Scientist: The target is a DUF6970 domain-containing protein: MLLLILQSQSCNKERPVRVPGCIQDKIEAIQQFPKYNPPATVRRYLYRNNYVYLFSSDCCDQFNYVYDKNCAIICAPSGGISGKGDGRCSNFFTVATEETLIWQDTR

The starting nanobody, numbered sequentially along its chain, is: QVQLVESGGGVVQPGRSLRLSCAASGFTFIIVQMGWYRQAPGKQRELVASISSGDGRINYADSVKGRFTISRDNSKNTMYLQMNSLKPEDTAVYYCATLVNFGGGISSYWGQGTQVTVSS

The two are predicted to dock like this:
Amino acid sequence: MLLLILQSQSCNKERPVRVPGCIQDKIEAIQQFPKYNPPATVRRYLYRNNYVYLFSSDCCDQFNYVYDKNCAIICAPSGGISGKGDGRCSNFFTVATEETLIWQDTR
Amino acid sequence: QVQLVESGGGVVQPGRSLRLSCAASGFTFIIVQMGWYRQAPGKQRELVASISSGDGRINYADSVKGRFTISRDNSKNTMYLQMNSLKPEDTAVYYCATLVNFGGGISSYWGQGTQVTVSS
Repeated sequence: MLLLILQSQSCNKERPVRVPGCIQDKIEAIQQFPKYNPPATVRRYLYRNNYVYLFSSDCCDQFNYVYDKNCAIICAPSGGISGKGDGRCSNFFTVATEETLIWQDTR
Repeated sequence: QVQLVESGGGVVQPGRSLRLSCAASGFTFIIVQMGWYRQAPGKQRELVASISSGDGRINYADSVKGRFTISRDNSKNTMYLQMNSLKPEDTAVYYCATLVNFGGGISSYWGQGTQVTVSS
């Protein structure tokens, strides 16, 4: 009596790099408009055991916001008139790790 | 809620002028950029003109440079597109659009469109 092993999944299958859907939606909104000065970037960090996403802003004096995976604003660690963000996470760049460039506007 | 309402479209002869207006309301957000886009039948939507809010940087499509002028009146939350020396190839639906950045994140908003027809 032969037992059939059903395996439809393979370890060889590569997955595309995943970005949360709402983060991708923000990137697509930026791409519908002329590129930023300086060109826009999105960087992912590990922050307080969660992946978070830092969006750079268009010129000038705008906050660079960090979003969680559900696109809720956590804080702005940089930008604004002072360049020091909104004051809610002054130590962000000291504490955050695993900096990863997710997207850069190369247009 | 954000609303953009275009006006000023119509039918004109080649060489004439039109002025489009985009009235913006419901904004509790920072506008990053504003712009005019157009879509002709069977073509993709294209940028016509834009203004960046931070530094006032203006972009024009090559096909409209020297003929179209974008401007903004912040006191009225209104953006304008002055279209001079109109040509038949300018015939399209014109859309006002904004890119905003606020607590819910980065988003774009689009108007319903206004028809511009340039014909002999």

Colleague: All structures and outcomes here are computed predictions, with no experimental test behind them.

Scientist: The binder's Ile106, in CDR3, rests against the target's Lys26, Ile30 and Phe55. What happens with tryptophan in its place?

Colleague: That is predicted to weaken binding greatly, and no reliable bound arrangement emerges. The indole is probably too bulky for the space isoleucine fills.

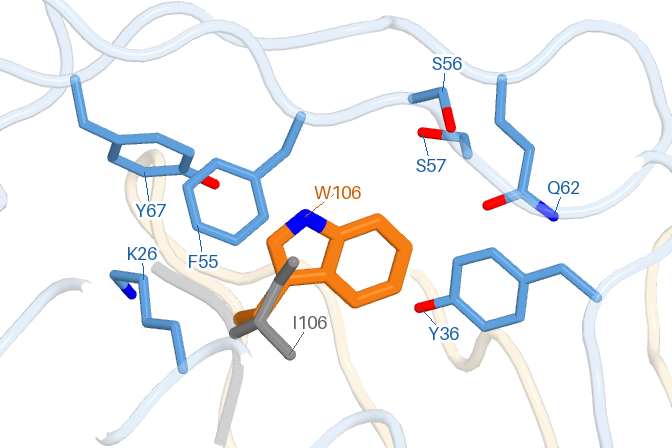
Tryptophan (orange) in place of Ile106 (gray), with target residues in blue, including Lys26, Phe55 and Tyr67. Here and below, any dashes link polar atoms that lie close in one sampled model; the text goes by what most predictions agree on, which may be fewer bonds.

Scientist: What about valine in place of Gln33 in CDR1, with isoleucine in place of Asp55 in CDR2?

Colleague: Gln33 lies against target Phe33 and hydrogen-bonds to Asp58 and the Pro34 backbone, while Asp55 meets target Cys59. The pair is predicted to weaken binding. Valine keeps the Phe33 contact but cannot make those hydrogen bonds, and isoleucine only grazes target Cys59 and Cys60. Either mutation could be responsible.

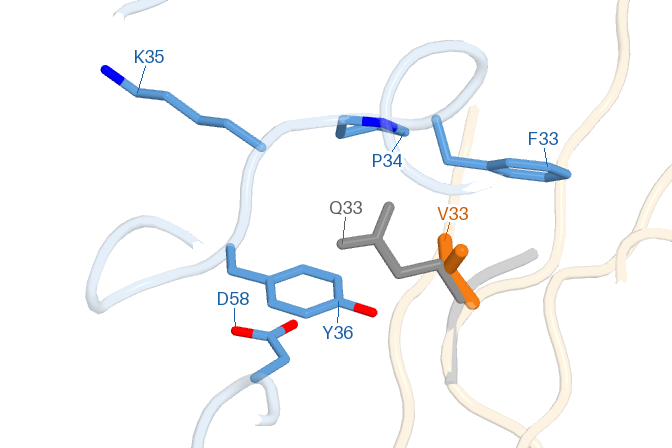
Valine in place of Gln33, beside target Phe33, Pro34 and Asp58.

Scientist: Gly103 in CDR3 brushes target Cys71 and Ile73. How does glutamate do in its place?

Colleague: It is predicted to strengthen binding, so this variant replaces the start as the current lead. Glutamate itself only skims Ile73. Elsewhere, binder Arg57 reaches target Asn37, and binder Ile106 trades its packing against target Lys26 for backbone hydrogen bonds to Lys26 and Tyr67. The benefit may be indirect, through the way the loop sits.

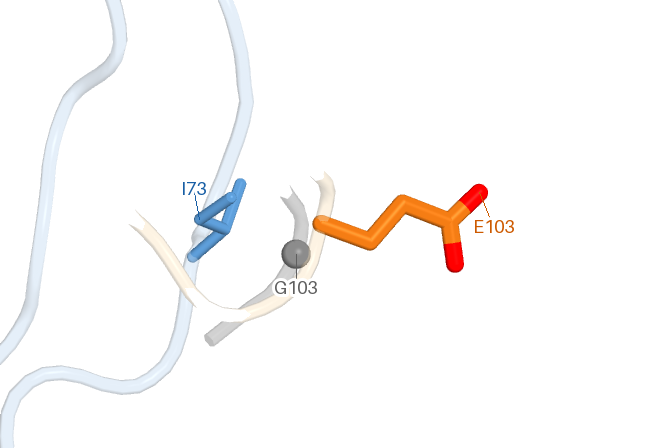
Glutamate in place of Gly103, near target Ile73.

Scientist: And tyrosine in place of Thr98, a CDR3 residue in faint contact with target Phe33?

Colleague: Predicted binding is essentially unchanged, and the current lead stays. Tyrosine touches Phe33 just as lightly, so its ring seems to add little, while a few contacts elsewhere drop away.

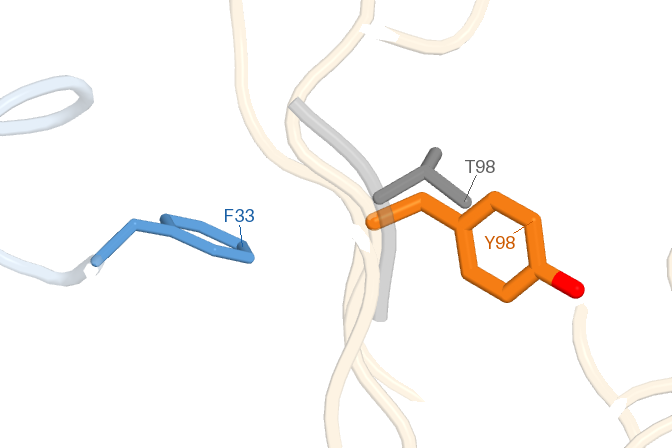
Tyrosine in place of Thr98, near target Phe33.

Scientist: Suppose asparagine goes in place of Glu103, which skims target Ile73.

Colleague: The mutation is predicted to weaken binding. The light Ile73 contact persists, and the hydrogen bond to target Tyr67 passes from the binder's Ile106 backbone to its Asn101. Glutamate's charge or length may matter, but the contacts don't show how.

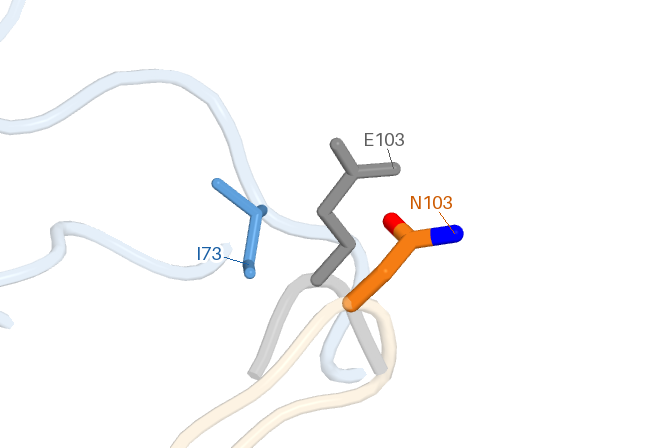
Asparagine in place of Glu103, near target Ile73.

Scientist: Gly105 in CDR3 lightly touches target Lys26, Tyr67 and Ile73. What does arginine do in its place?

Colleague: It is predicted to weaken binding severely, leaving no trustworthy model of the complex. The loop may need glycine's small size or backbone freedom here, and a positive charge near Lys26 could also be unwelcome.

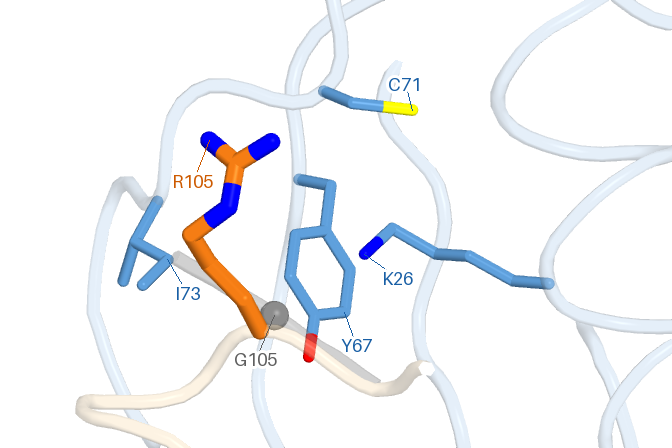
Arginine in place of Gly105, with target Lys26, Tyr67, Cys71 and Ile73.

Scientist: How about methionine in place of Gln33, together with tryptophan in place of Leu99 in CDR3?

Colleague: Gln33 supplies those hydrogen bonds to target Pro34 and Asp58, and Leu99 nestles among target Ala29, Ile30, Phe33 and Tyr36. Together the mutations are predicted to weaken binding sharply, and the binder cannot be placed with confidence. Methionine lacks glutamine's amide and tryptophan may crowd the hydrophobic patch, but their effects can't be separated.

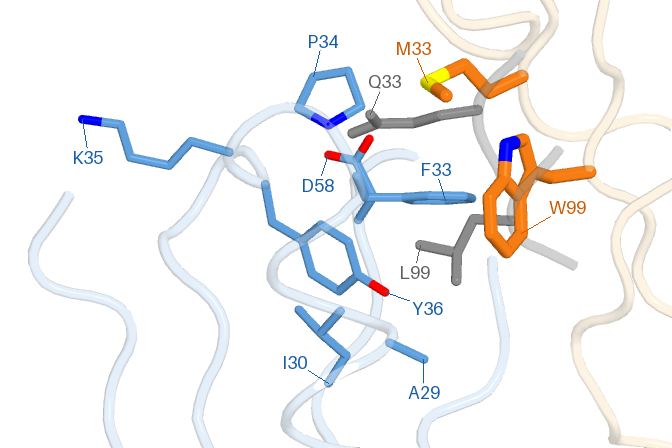
Methionine in place of Gln33 and tryptophan in place of Leu99, with target Ile30, Phe33, Tyr36 and Asp58.

Scientist: Take tyrosine in place of Gly54 in CDR2, plus alanine in place of Ile106.

Colleague: Gly54 grazes target Cys59 and Cys60, while Ile106 has its backbone hydrogen bonds and leans on target Ile30 and Phe55. This variant is predicted to weaken binding by a wide margin. Tyrosine settles against target Cys59 and Gln62, but alanine retains only a faint touch on target Lys26. Lost hydrophobic packing is a plausible cause, though the tyrosine may contribute.

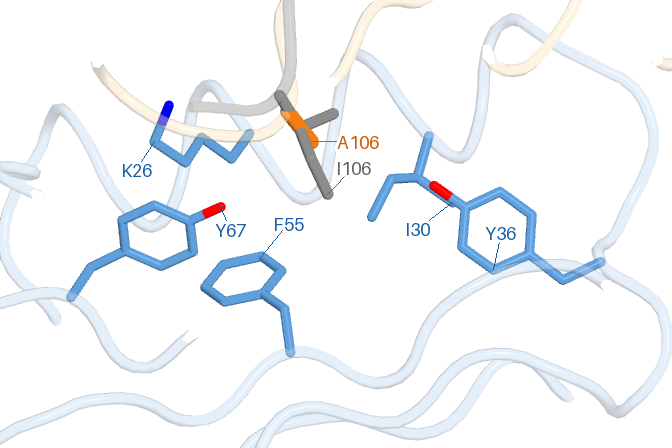
Alanine in place of Ile106, with target Lys26, Ile30, Phe55 and Tyr67.

Scientist: Ser108 in CDR3 hydrogen-bonds to target Gln32 and sits against Phe33. What if arginine takes its place?

Colleague: Binding is predicted to weaken. Arginine lies against both residues without the hydrogen bond, and binder Leu99 loses contact with target Ile30. The long side chain may disturb the neighbouring packing.

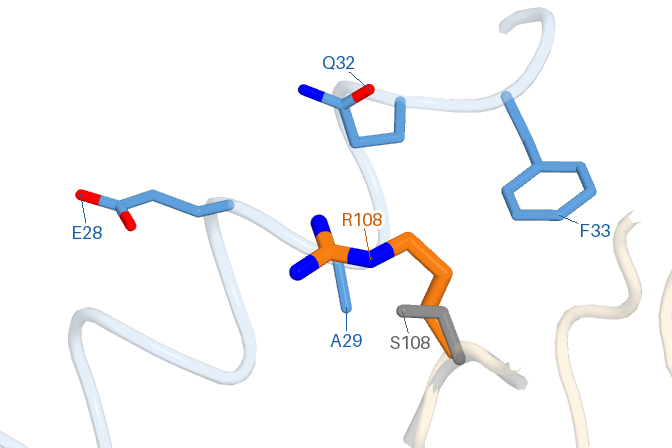
Arginine in place of Ser108, with target Glu28, Ala29, Gln32 and Phe33.

Scientist: And alanine in place of that same Ser108, combined with isoleucine in place of Val32, a CDR1 residue resting on target Tyr36 and Asp58?

Colleague: The combination is predicted to strengthen binding, and both mutations join Glu103 in the current lead. Alanine fits against target Ala29, and the binder's framework Trp110 now hydrogen-bonds to target Gln32. Isoleucine only brushes target Tyr36, Asp58 and Gln62, and some contacts go, including binder Asn101 against target Tyr65. A methyl group may suit the helix surface at Ala29, but neither mutation can be credited alone.

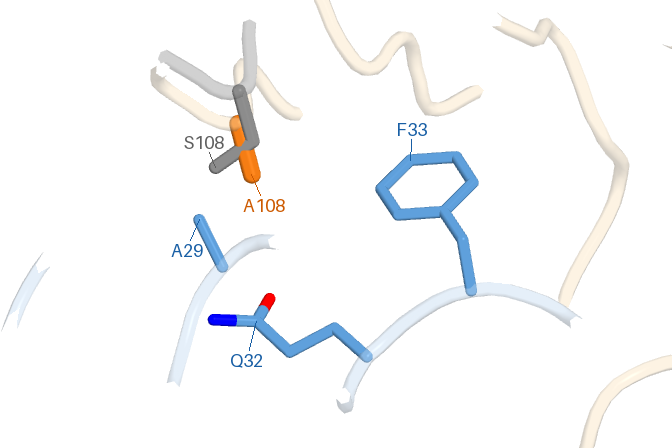
Alanine in place of Ser108, beside target Ala29, Gln32 and Phe33.

Scientist: What does tyrosine in place of Gly54 do by itself? The glycine now skims target Cys59, Cys60 and Gln62.

Colleague: It is predicted to weaken binding. Tyrosine both packs against Gln62 and hydrogen-bonds to it, so the contacts don't explain the loss. Perhaps this CDR2 turn prefers a backbone shape that glycine adopts more easily.

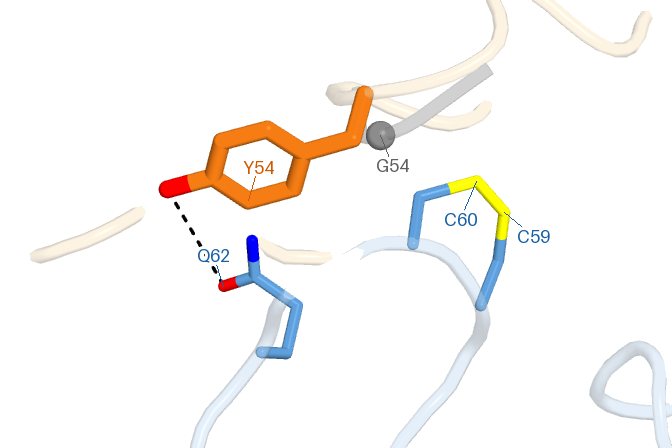
Tyrosine in place of Gly54, with target Cys59, Cys60 and Gln62.

Scientist: In the current lead, Ile106 contacts target Lys26 and Ile30. How does tyrosine fare in its place?

Colleague: Predicted binding weakens drastically, with no dependable docking. Given the tryptophan result, the site seems to suit a branched aliphatic side chain better than a large aromatic one.

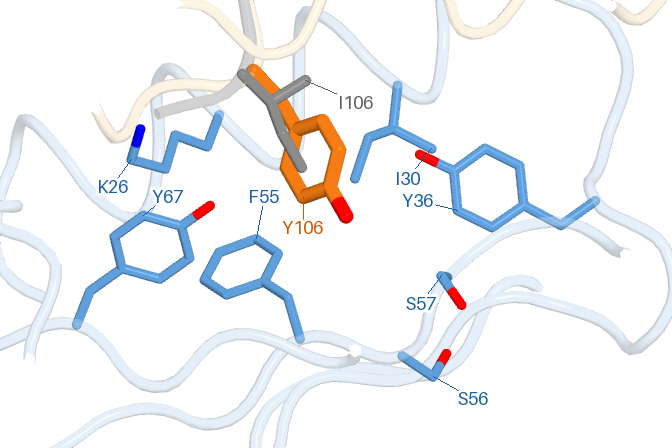
Tyrosine in place of Ile106, among target Lys26, Ile30, Phe55 and Tyr67.

Scientist: Arg57 in CDR2 forms a salt bridge with target Asp58 and hydrogen-bonds to the target's Lys35 backbone. What about tyrosine in its place?

Colleague: That is predicted to weaken binding greatly, and the binder's position becomes uncertain. A neutral ring cannot replace the charge pairing with Asp58, which is the likely problem.

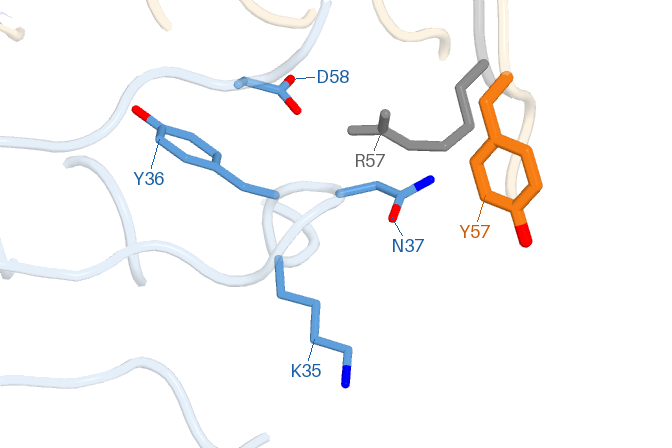
Tyrosine in place of Arg57, with target Lys35, Asn37 and Asp58.

Scientist: Phe102 in CDR3 has no consistent contact with the target. What happens with glycine in its place?

Colleague: This is predicted to strengthen binding greatly, and the variant becomes the current lead. Glycine merely grazes target Ile73, but binder Asn101 regains target Tyr65, and binder Ile106 recovers its packing against target Phe55 and its backbone hydrogen bond to Lys26. Removing the ring, or freeing the backbone, probably lets CDR3 seat more closely.

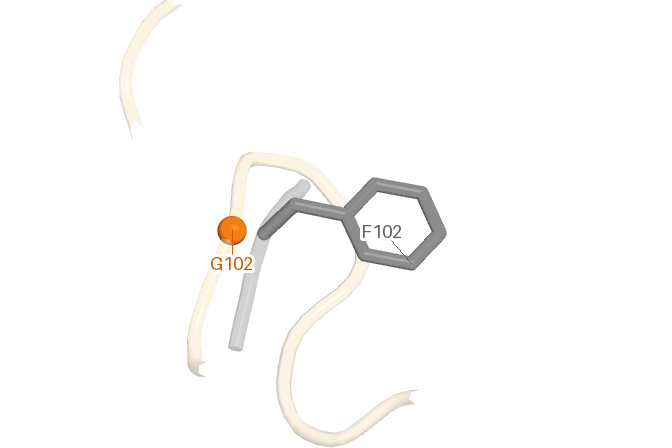
Glycine in place of Phe102, with no target residue near enough to be drawn.

Scientist: The binder's Ile32 now rests on target Tyr36. Does leucine in its place make a difference?

Colleague: The swap is predicted to weaken binding. Leucine loses Tyr36 and only just reaches target Gln62. Valine and isoleucine both branch next to the backbone and can both contact Tyr36, so that shape may matter.

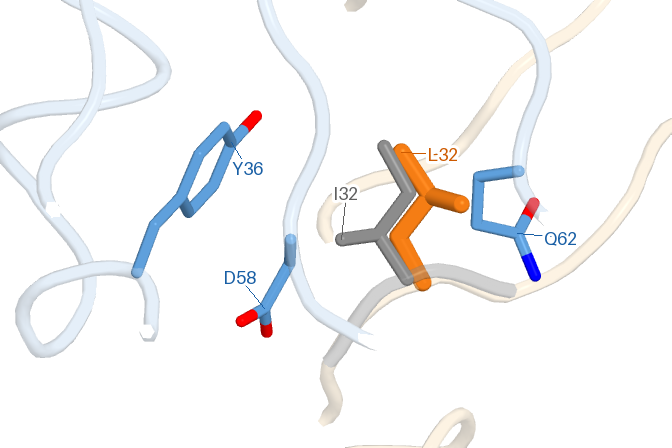
Leucine in place of Ile32, near target Tyr36, Asp58 and Gln62.

Scientist: With Gly102 present, Arg57 still engages target Lys35 and Asp58. How does tyrosine in place of Arg57 do here?

Colleague: Again, it is predicted to weaken binding severely. Tyrosine finds no lasting contact, binder Leu99 loses target Tyr36, and binder Ile106 loses its backbone hydrogen bond to target Tyr67. This suggests that arginine helps anchor the wider interface.

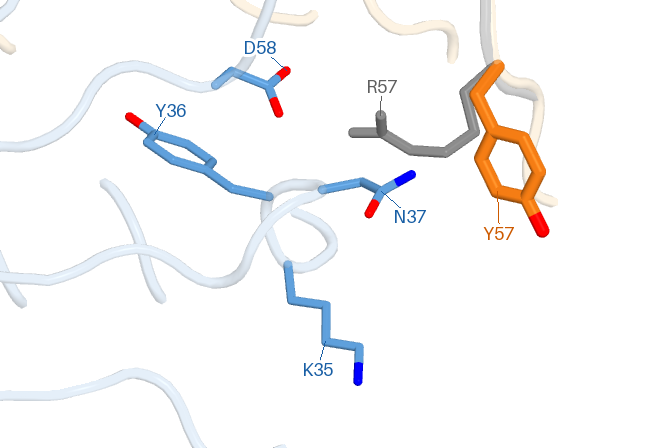
Tyrosine in place of Arg57, beside target Lys35, Tyr36, Asn37 and Asp58.

Scientist: Which variant ranks highest overall?

Colleague: The one carrying Ile32, Gly102, Glu103 and Ala108. It has a confidently modelled interface and is predicted to bind far more strongly than the start: QVQLVESGGGVVQPGRSLRLSCAASGFTFIIIQMGWYRQAPGKQRELVASISSGDGRINYADSVKGRFTISRDNSKNTMYLQMNSLKPEDTAVYYCATLVNGEGGISAYWGQGTQVTVSS

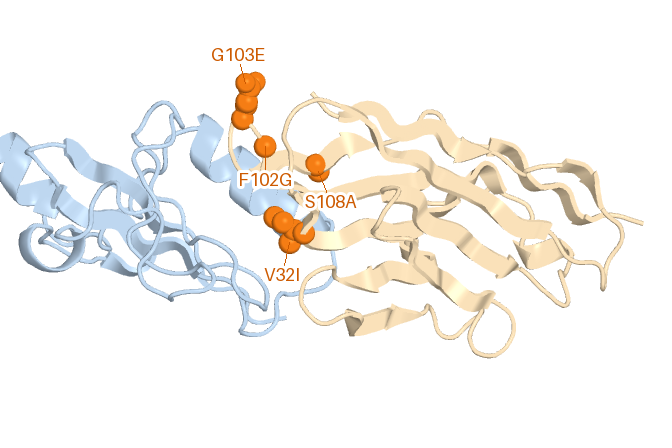
The whole final complex, with the target pale blue, the binder pale orange and side chains that differ from the start as orange spheres.

Scientist: So what does this target want from a binder?

Colleague: The predictions favor medium-sized aliphatic side chains, Leu99 and Ile106, on the hydrophobic surface formed by target Ile30, Phe33, Tyr36 and Phe55. They also favor polar partners for target Asp58 and the backbone at Pro34 and Lys35, supplied by the binder's Gln33 and positively charged Arg57. Around that core, the preferred binder has a beta-branched residue at 32, a small one at 108, glutamate at 103, and glycine at 54, 102 and 105. The changes to avoid are large aromatics at 106, loss of the salt bridge at 57, and bulky side chains at 108 or those glycine positions, even when they add contacts.